Scientist: The target is the ribonuclease VapC from Acidobacteriota: MGRTQVILVDTHVVVWLALDQTHLSKNARAAIDDARQNGDGLAISDITLLELATLSSKGRIRLDISLESFLREVEARFIILPISGRACVRALGLPATYPKDPADRIIGATALVEGLSLLTADRGIRRSRALHTIW

The starting design is a minibinder of 81 residues: GIKKLRFVWYSPGEEEEVVVYVNVVEEDRDGYLHVNMLVYSKKRSKWQPLLIPASLSDAEFIAEARRRAREIYEELVAKSQ

Predicted starting complex, target first:
């Protein structure tokens, strides 16, 4: 088996990593630490940036710095994977058990087309068994 | 200028596809782009921050990114031997 590879990180995990790490599971924390220690890197989808902005605008997260500054810090710490046509097509093929939310579908499809594990606490995503998840 | 770049090649010696993502983070005061590069395959990966001159044309930037990605990948292969 090869090395632990790049991990795609779900939006709520970015929030917890940045603002309240007590919500991270032991496995999630270990996976993040290992990726950083091994130099494998952490990735997020472009759509995660939009979700973070949306959460801030709805008051669901409170930032000590401006939203623009927060997103710049995220962009410095994660590789941003653009939404691709391949991911959009793959999203149509996700099983019926996979969450219907478009952001969840784009994130899962991006992980699939790039061959990445998804770090997520979302039980709907994990129970779908559509892809390899870490939590 | 180019802010994001993705390219791929096939490594016949390792029998794997190699994927590269390049994200330009910012330009510093000294005229360098701060770039995050991810070189990734089924067997190995590397996240590498880089400095690339902001003065490069788009074509030169792409060529430099490809050159740096090949160097990183060759190093990863060498470490596994």
């Amino acid at each position: 088996m090869g090395r632990t590879q790049v991990i795609l990180v779900d939006t709520h995990v970015v929030v917890w990593l940045a603002l309240d790490q007590t919500h991270l599971s032991k496995n999630a924390r270990a996976a993040i630490d290992d990726a950083r220690q091994n130099g494998d890197g952490l990735a997020i989808s472009d759509i995660t940036l939009l979700e973070l902005a949306t959460l801030s605008s709805k008051g669901r997260i409170r930032l000590d710095i401006s939203l623009e500054s927060f997103l710049r810090e995220v962009e410095a710490r994660f590789i941003i994977l653009p939404i691709s046509g391949r991911a959009c097509v793959r999203a149509l093929g996700l099983p019926a058990t996979y969450p219907k939310d478009p952001a969840d579908r784009i994130i899962g499809a991006t992980a699939l087309v790039e061959g990445l594990s998804l770090l997520t606490a979302d039980r709907g995503i994990r129970r779908s068994r559509a892809l390899h998840t870490i939590w | 200028g180019i802010k994001k770049l993705r390219f791929v090649w096939y490594s016949p010696g390792e029998e794997e596809e190699v994927v590269v993502y390049v994200n330009v983070v910012e330009e510093d005061r000294d005229g360098y782009l701060h770039v995050n590069m991810l070189v990734y395959s089924k067997k190995r990966s590397k996240w590498q921050p880089l400095l690339i001159p902001a003065s490069l044309s788009d074509a030169e930037f792409i060529a430099e990114a490809r050159r740096r990605a090949r160097e990183i990948y060759e190093e990863l292969v060498a470490k596994s031997q």

Where do they meet?

Colleague: The binder's four strands face the target's strand I79–L81, the helical residues A76, R77 and E114, and loops around V6 and G39. All structures and binding effects here are computed estimates that await experimental confirmation.

Scientist: Take K42→D + W47→Q. The binder's K42, in a loop, has no stable contact. W47, on strand 4, pairs backbones with the target's G39 and lies against G41 and R77. Does the binder bind more or less avidly?

Colleague: Far more avidly, the prediction says, so this variant becomes the parent. Q47 keeps the G39 pairing, touches G41 and I79, and hydrogen-bonds to the target backbone at L42 and R77. An amide can both donate and accept hydrogen bonds, which probably suits that exposed backbone. D42 only grazes the target's N-terminus, though its share can't be separated.

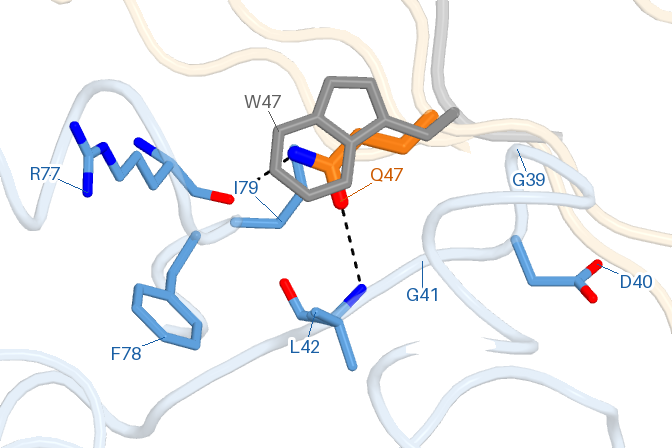
W47→Q near the target's G39, L42 and R77, with the old side chain gray, the new one orange and target residues blue. In every panel, a dashed line is a polar contact in that particular model; only those that persist from model to model count as bonds in the text.

Scientist: The binder's E26, on strand 2, skims the target's R72, while S45, on strand 4, hydrogen-bonds to D40. Does binding survive E26→R + S45→Y intact?

Colleague: No, it is predicted to weaken sharply. Y45 spreads over the target's T4–V6, N38, G39 and G41, but the D40 bond goes and the binder's Q47 leaves G41. The ring may crowd that loop, and R26 puts like charge near R72.

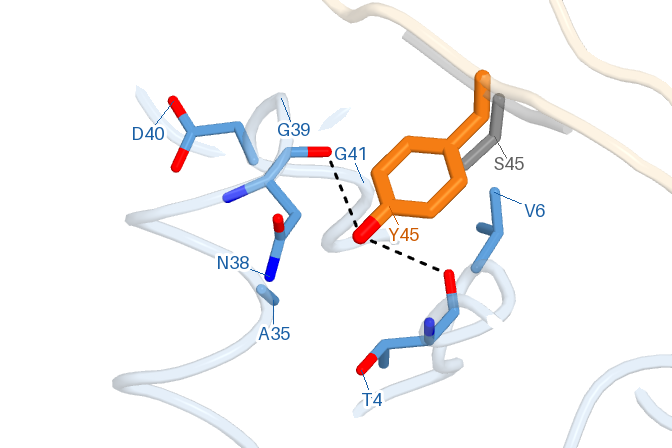
S45→Y beside the target's T4, V6 and N38–G41.

Scientist: In the parent, Y40 on strand 3 rests against the target's T4, V6 and L116 and hydrogen-bonds to E114, while E26 skims R72. Does E26→N + Y40→L bind more tightly?

Colleague: No, computed binding is weaker. N26 still skims R72, but L40 retains only T4, and the binder's R6 loses its salt bridge to E114. Leucine's shorter reach and missing hydroxyl are the likely cause.

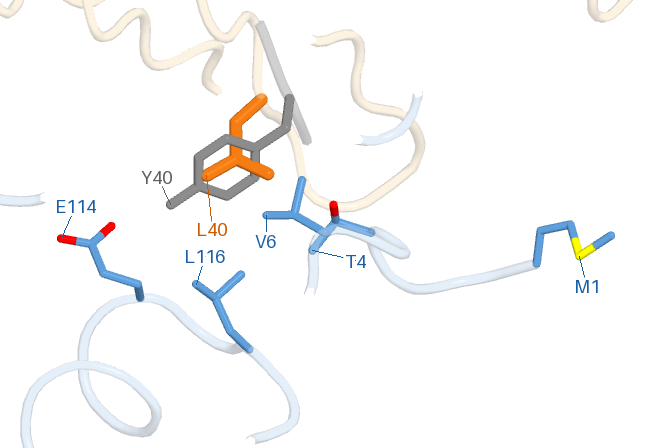
Y40→L with the target's T4, V6, E114 and L116.

Scientist: The binder's N23, on strand 2, touches the target's I80 and hydrogen-bonds to its backbone. L38, on strand 3, sits against V6 and I79. Does N23→F + L38→D hold on as well as the parent?

Colleague: No, it is expected to hold far less well, and no reliable binding arrangement emerges. Phenylalanine's ring can't supply that hydrogen bond, and aspartate brings charge to a greasy patch. Either could be responsible.

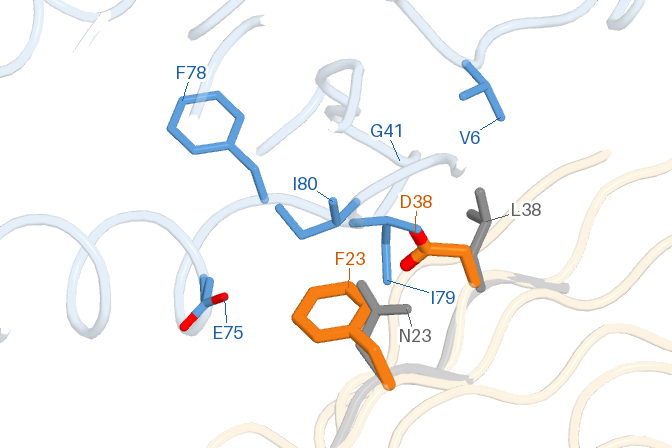
N23→F + L38→D overlaid on the parent's pose, near the target's V6, I79 and I80.

Scientist: The binder's Y21, on strand 2, covers the target's I79, L81 and P82 and both touches and hydrogen-bonds to E114. M37, on strand 3, brushes I79. Is binding more or less avid after Y21→N + M37→W?

Colleague: Much less avid in the prediction, which can't settle on a complex. Asparagine is probably too small to replace the ring's broad contact, and tryptophan's bulk may disturb the binder's sheet.

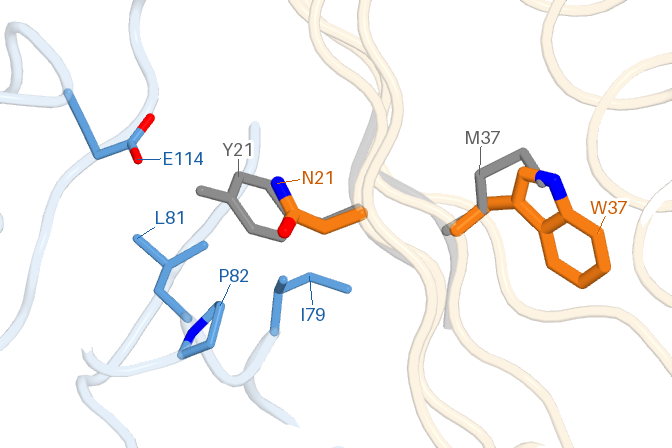
Y21→N + M37→W by the target's I79, L81, P82 and E114.

Scientist: N23→F + Y40→Q alters the binder's links to the target's I80 backbone and to T4, V6, L116 and E114. Does binding come through intact?

Colleague: No, modelled binding falls steeply, with no dependable placement of the binder. Both variants containing F23 behave this way, but neither isolates it. Glutamine at 40 also lacks the ring that presumably covers V6 and L116.

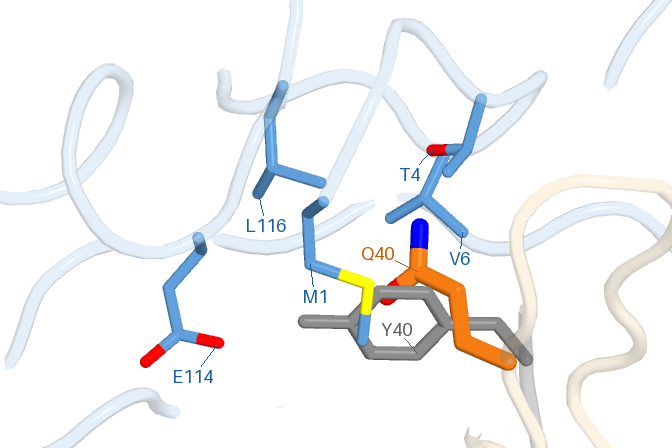
Y40→Q superimposed on the parent's pose, near the target's T4, V6, E114 and L116.

Scientist: The binder's K4, on strand 1, forms a salt bridge with the target's D46. N36, on strand 3, touches I79 and hydrogen-bonds to the backbone of E75 and A76. Is K4→Y + N36→L a tighter binder?

Colleague: Yes, it is predicted to bind more tightly, and it becomes the parent, with D42 and Q47 retained. Y4 lies on the target's I80 and P82, and L36 on F78 and I79. Burying this hydrophobic stretch plausibly outweighs the lost polar bonds, which compete with water. The credit belongs to the pair.

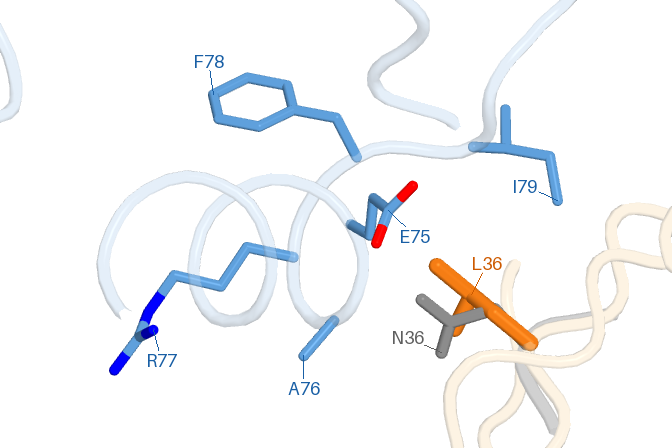
N36→L alongside the target's E75–I79.

Scientist: The binder's L36 now contacts the target's F78 and I79, and S41, on strand 3, grazes T4. Does L36→V + S41→Y keep as good a grip?

Colleague: No, the computed grip is much poorer. V36 touches the target's A76 and I79 but misses F78, and Y41 finds no lasting partner. The binder's Y4, Y21 and Y40 each shed a contact too, suggesting that the whole sheet sits differently.

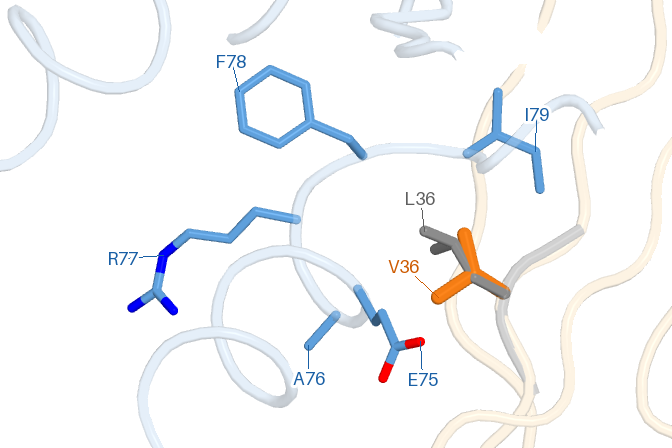
L36→V next to the target's A76, F78 and I79.

Scientist: The binder's L38 rests on the target's V6 and I79, and K46, on strand 4, brushes G39. Does L38→D + K46→E make binding more or less avid?

Colleague: Far less avid, by prediction, with no trustworthy bound structure. D38 has now fared badly with two different partners, consistent with a high cost for burying charge between hydrophobic side chains. E46 may add to the loss.

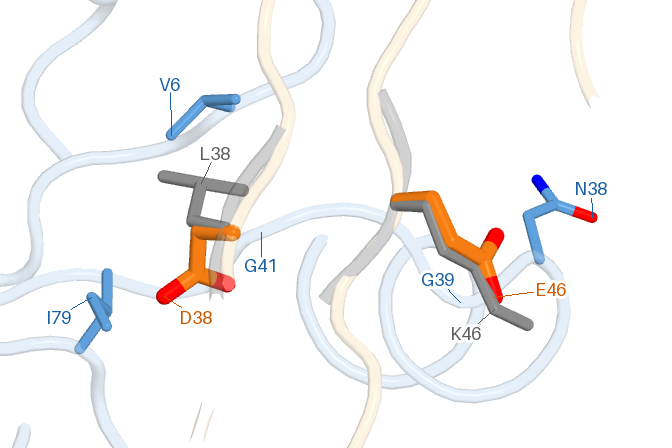
L38→D + K46→E placed on the parent's pose, with the target's V6, G39 and I79.

Scientist: On the binder's strand 4, R44 grazes the target's Q5, while Q47 pairs with G39, touches G41 and bonds to the L42 and R77 backbone. Does binding withstand R44→Y + Q47→L?

Colleague: No, it is expected to weaken greatly. L47 keeps G39 and G41 and adds I79, but its side chain can't hydrogen-bond, probably leaving the target's L42 and R77 backbone unsatisfied. Y44 makes no persistent contact.

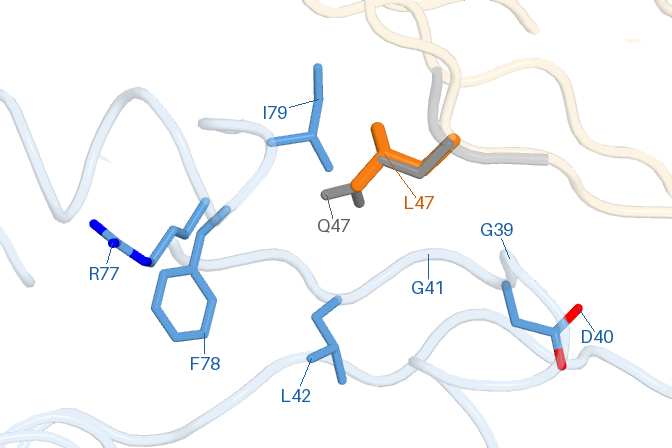
Q47→L among the target's G39, G41, L42, R77 and I79.

Scientist: What about Y40→I + Q47→N? The binder's Y40 spans the target's T4, V6, L116 and E114, and Q47 reaches the L42 and R77 backbone. Is binding tighter?

Colleague: No, predicted binding is much weaker, and the binder's position is uncertain. Isoleucine has no hydroxyl for the target's E114, and asparagine holds its amide one carbon closer in than glutamine does, so both ends of this contact region may suffer.

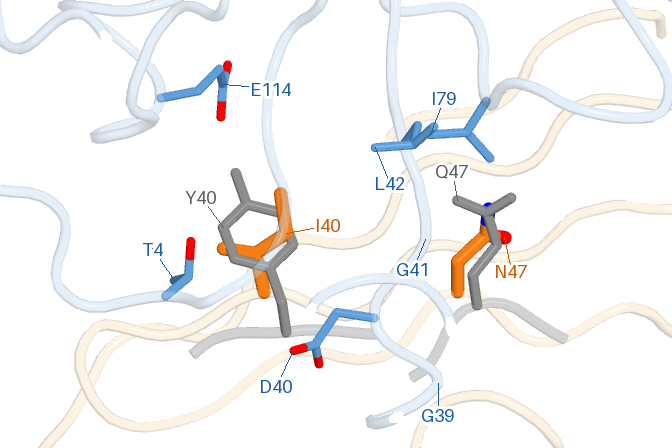
Q47→N + Y40→I near the target's T4, G39, L42 and E114.

Scientist: K46→T + Q47→I replaces the binder's light touch on the target's G39 and its amide bonded to L42 and R77. Does it hold on equally well?

Colleague: No, the modelled hold is far weaker. T46 still brushes G39, and I47, like leucine, keeps G39 and G41 and gains I79 while losing both side-chain hydrogen bonds. Extra hydrophobic contact apparently doesn't repay them. The binder's L36 also leaves the target's F78.

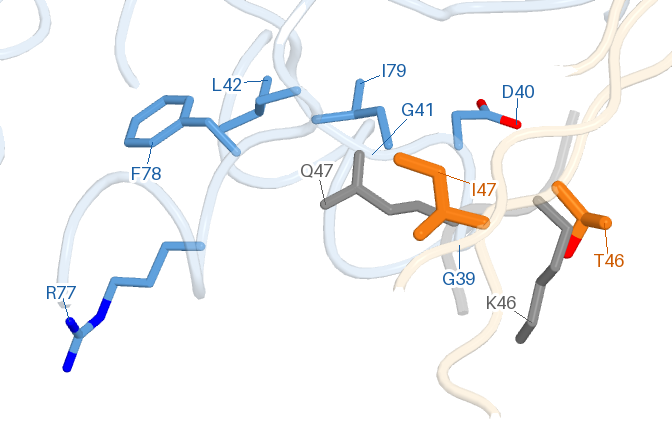
Q47→I + K46→T around the target's G39, G41, L42 and I79.

Scientist: The parent's E26 skims the target's R72, and Q47 bridges L42 and R77. Is binding more or less avid with E26→A + Q47→Y?

Colleague: Much less avid, the calculation suggests. A26 has no regular contact, and Y47 keeps G39 and G41 without making the bridge. The binder's L36 shifts from the target's F78 and I79 to A76, perhaps because the ring needs more room.

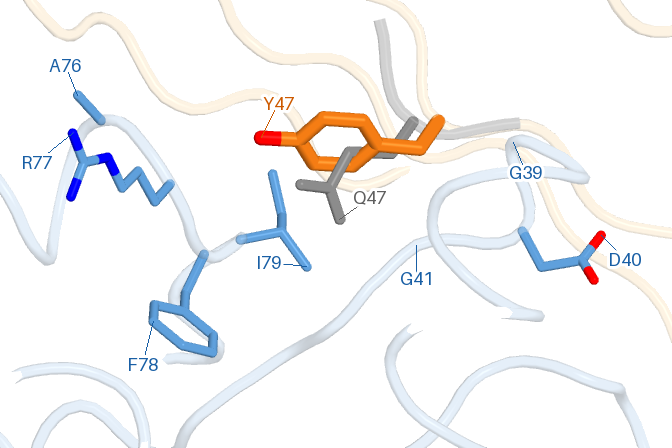
Q47→Y with the target's G39, G41 and A76–I79.

Scientist: E26→D + L38→I shortens the binder's acid near the target's R72 and swaps the leucine on V6 and I79 for its isomer. Is binding preserved?

Colleague: No, it is predicted to drop heavily, leaving no convincing complex and so no contacts to explain why. Isoleucine branches closer to the backbone and may fit badly, but D26 could also matter.

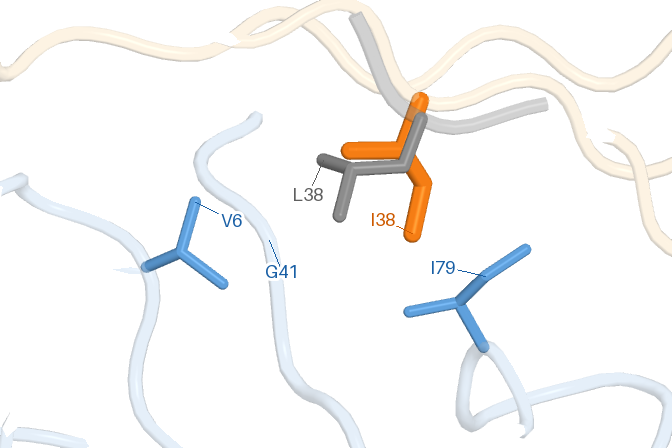
L38→I mapped onto the parent's pose, beside the target's V6, G41 and I79.

Scientist: The binder's Y4 covers the target's I80 and P82, and L36 meets F78 and I79. Does Y4→A + L36→F bind more tightly than the parent?

Colleague: No, computed binding is far weaker, with no well-defined docking position. Alanine gives up most of the ring's surface, while phenylalanine may be too big for leucine's place. Their effects can't be told apart.

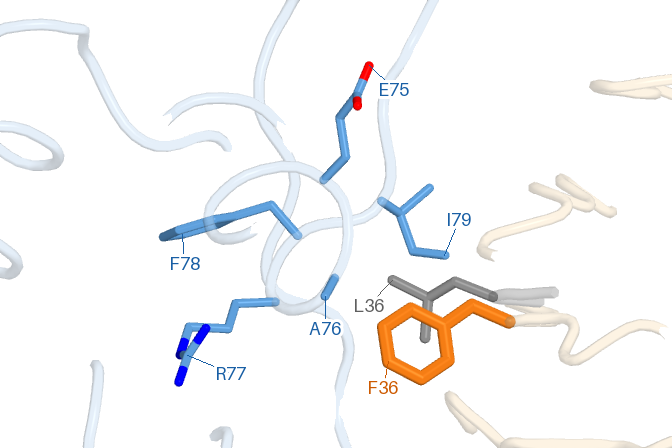
L36→F facing the target's E75–I79.

Scientist: L36→K + Q47→D puts charges where the binder touches the target's F78 and I79 and bonds to the L42 and R77 backbone. Does it hold on as well?

Colleague: No, it is expected to hold much less well. K36 meets A76 and I79 but misses F78. D47 keeps the G39 pairing and touches I79, yet loses G41 and both side-chain bonds. Aspartate is shorter than glutamine and can't donate hydrogen bonds when charged, which likely matters here.

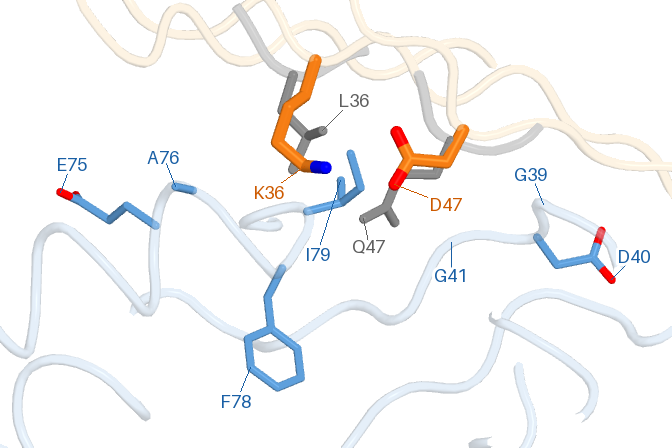
Q47→D + L36→K near the target's G39, A76, F78 and I79.

Scientist: The binder's R44 grazes the target's Q5, and Q47 links L42 with R77. Does R44→Q + Q47→N leave binding more or less avid?

Colleague: Far less avid, as modelled. Q44 has no sustained contact. N47 keeps G39 and G41 but reaches neither L42 nor R77, suggesting that the amide's reach matters as well as its chemistry. The binder's L36 also loses F78, and S45 its bond to G41.

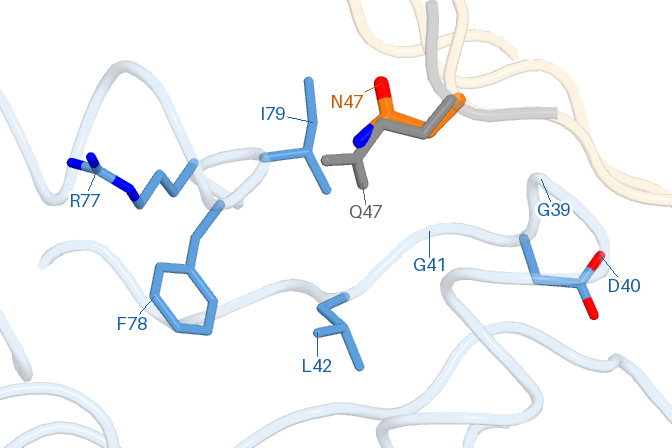
Q47→N beside the target's G39, G41, L42 and R77.

Scientist: The binder's R6, on strand 1, forms a salt bridge with the target's E114 but sits near the like-charged R86. R44 grazes Q5. Does binding survive R6→K + R44→E intact?

Colleague: No, predicted binding weakens. K6 keeps the salt bridge and avoids R86, while E44 has no firm contact. These contacts don't explain the loss.

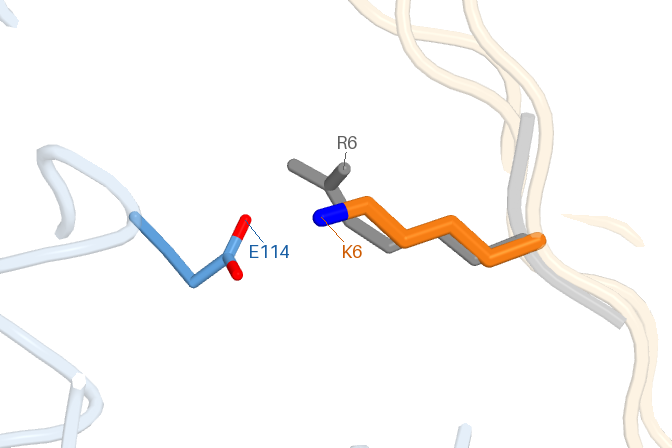
R6→K with the target's E114.

Scientist: Which design comes out best overall?

Colleague: The one carrying K4→Y + N36→L + K42→D + W47→Q, predicted to bind far better than the start, with a confidently modelled interface: GIKYLRFVWYSPGEEEEVVVYVNVVEEDRDGYLHVLMLVYSDKRSKQQPLLIPASLSDAEFIAEARRRAREIYEELVAKSQ

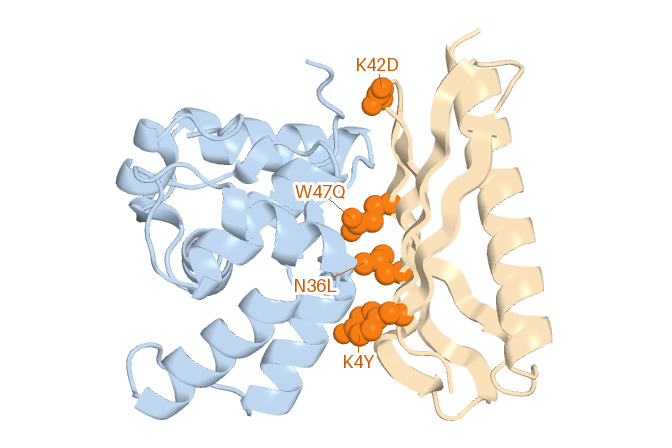
The final complex, with the target pale blue, the binder pale orange and side chains differing from the start as orange spheres.

Scientist: So what does this target want from a binder?

Colleague: The predictions favor hydrophobic cover over the target's V6 and F78–P82, supplied by the binder's Y4, Y21, L36 and L38, with leucine's shape apparently preferred at 36 and 38. Around the target's E114, they favor tyrosines at binder positions 21 and 40, which combine a ring with a hydrogen-bonding hydroxyl, plus the salt bridge from R6.

They also favor polar side chains sized to reach the target's backbone: N23 for I80, S45 for G41 as well as D40, and especially Q47 for L42 and R77. They disfavor charge at binder positions 36 and 38, rings at 23 and 45, loss of the tyrosines, and shorter, bulkier or purely hydrophobic residues at 47. Because every variant pairs two changes, each single-position preference remains an inference.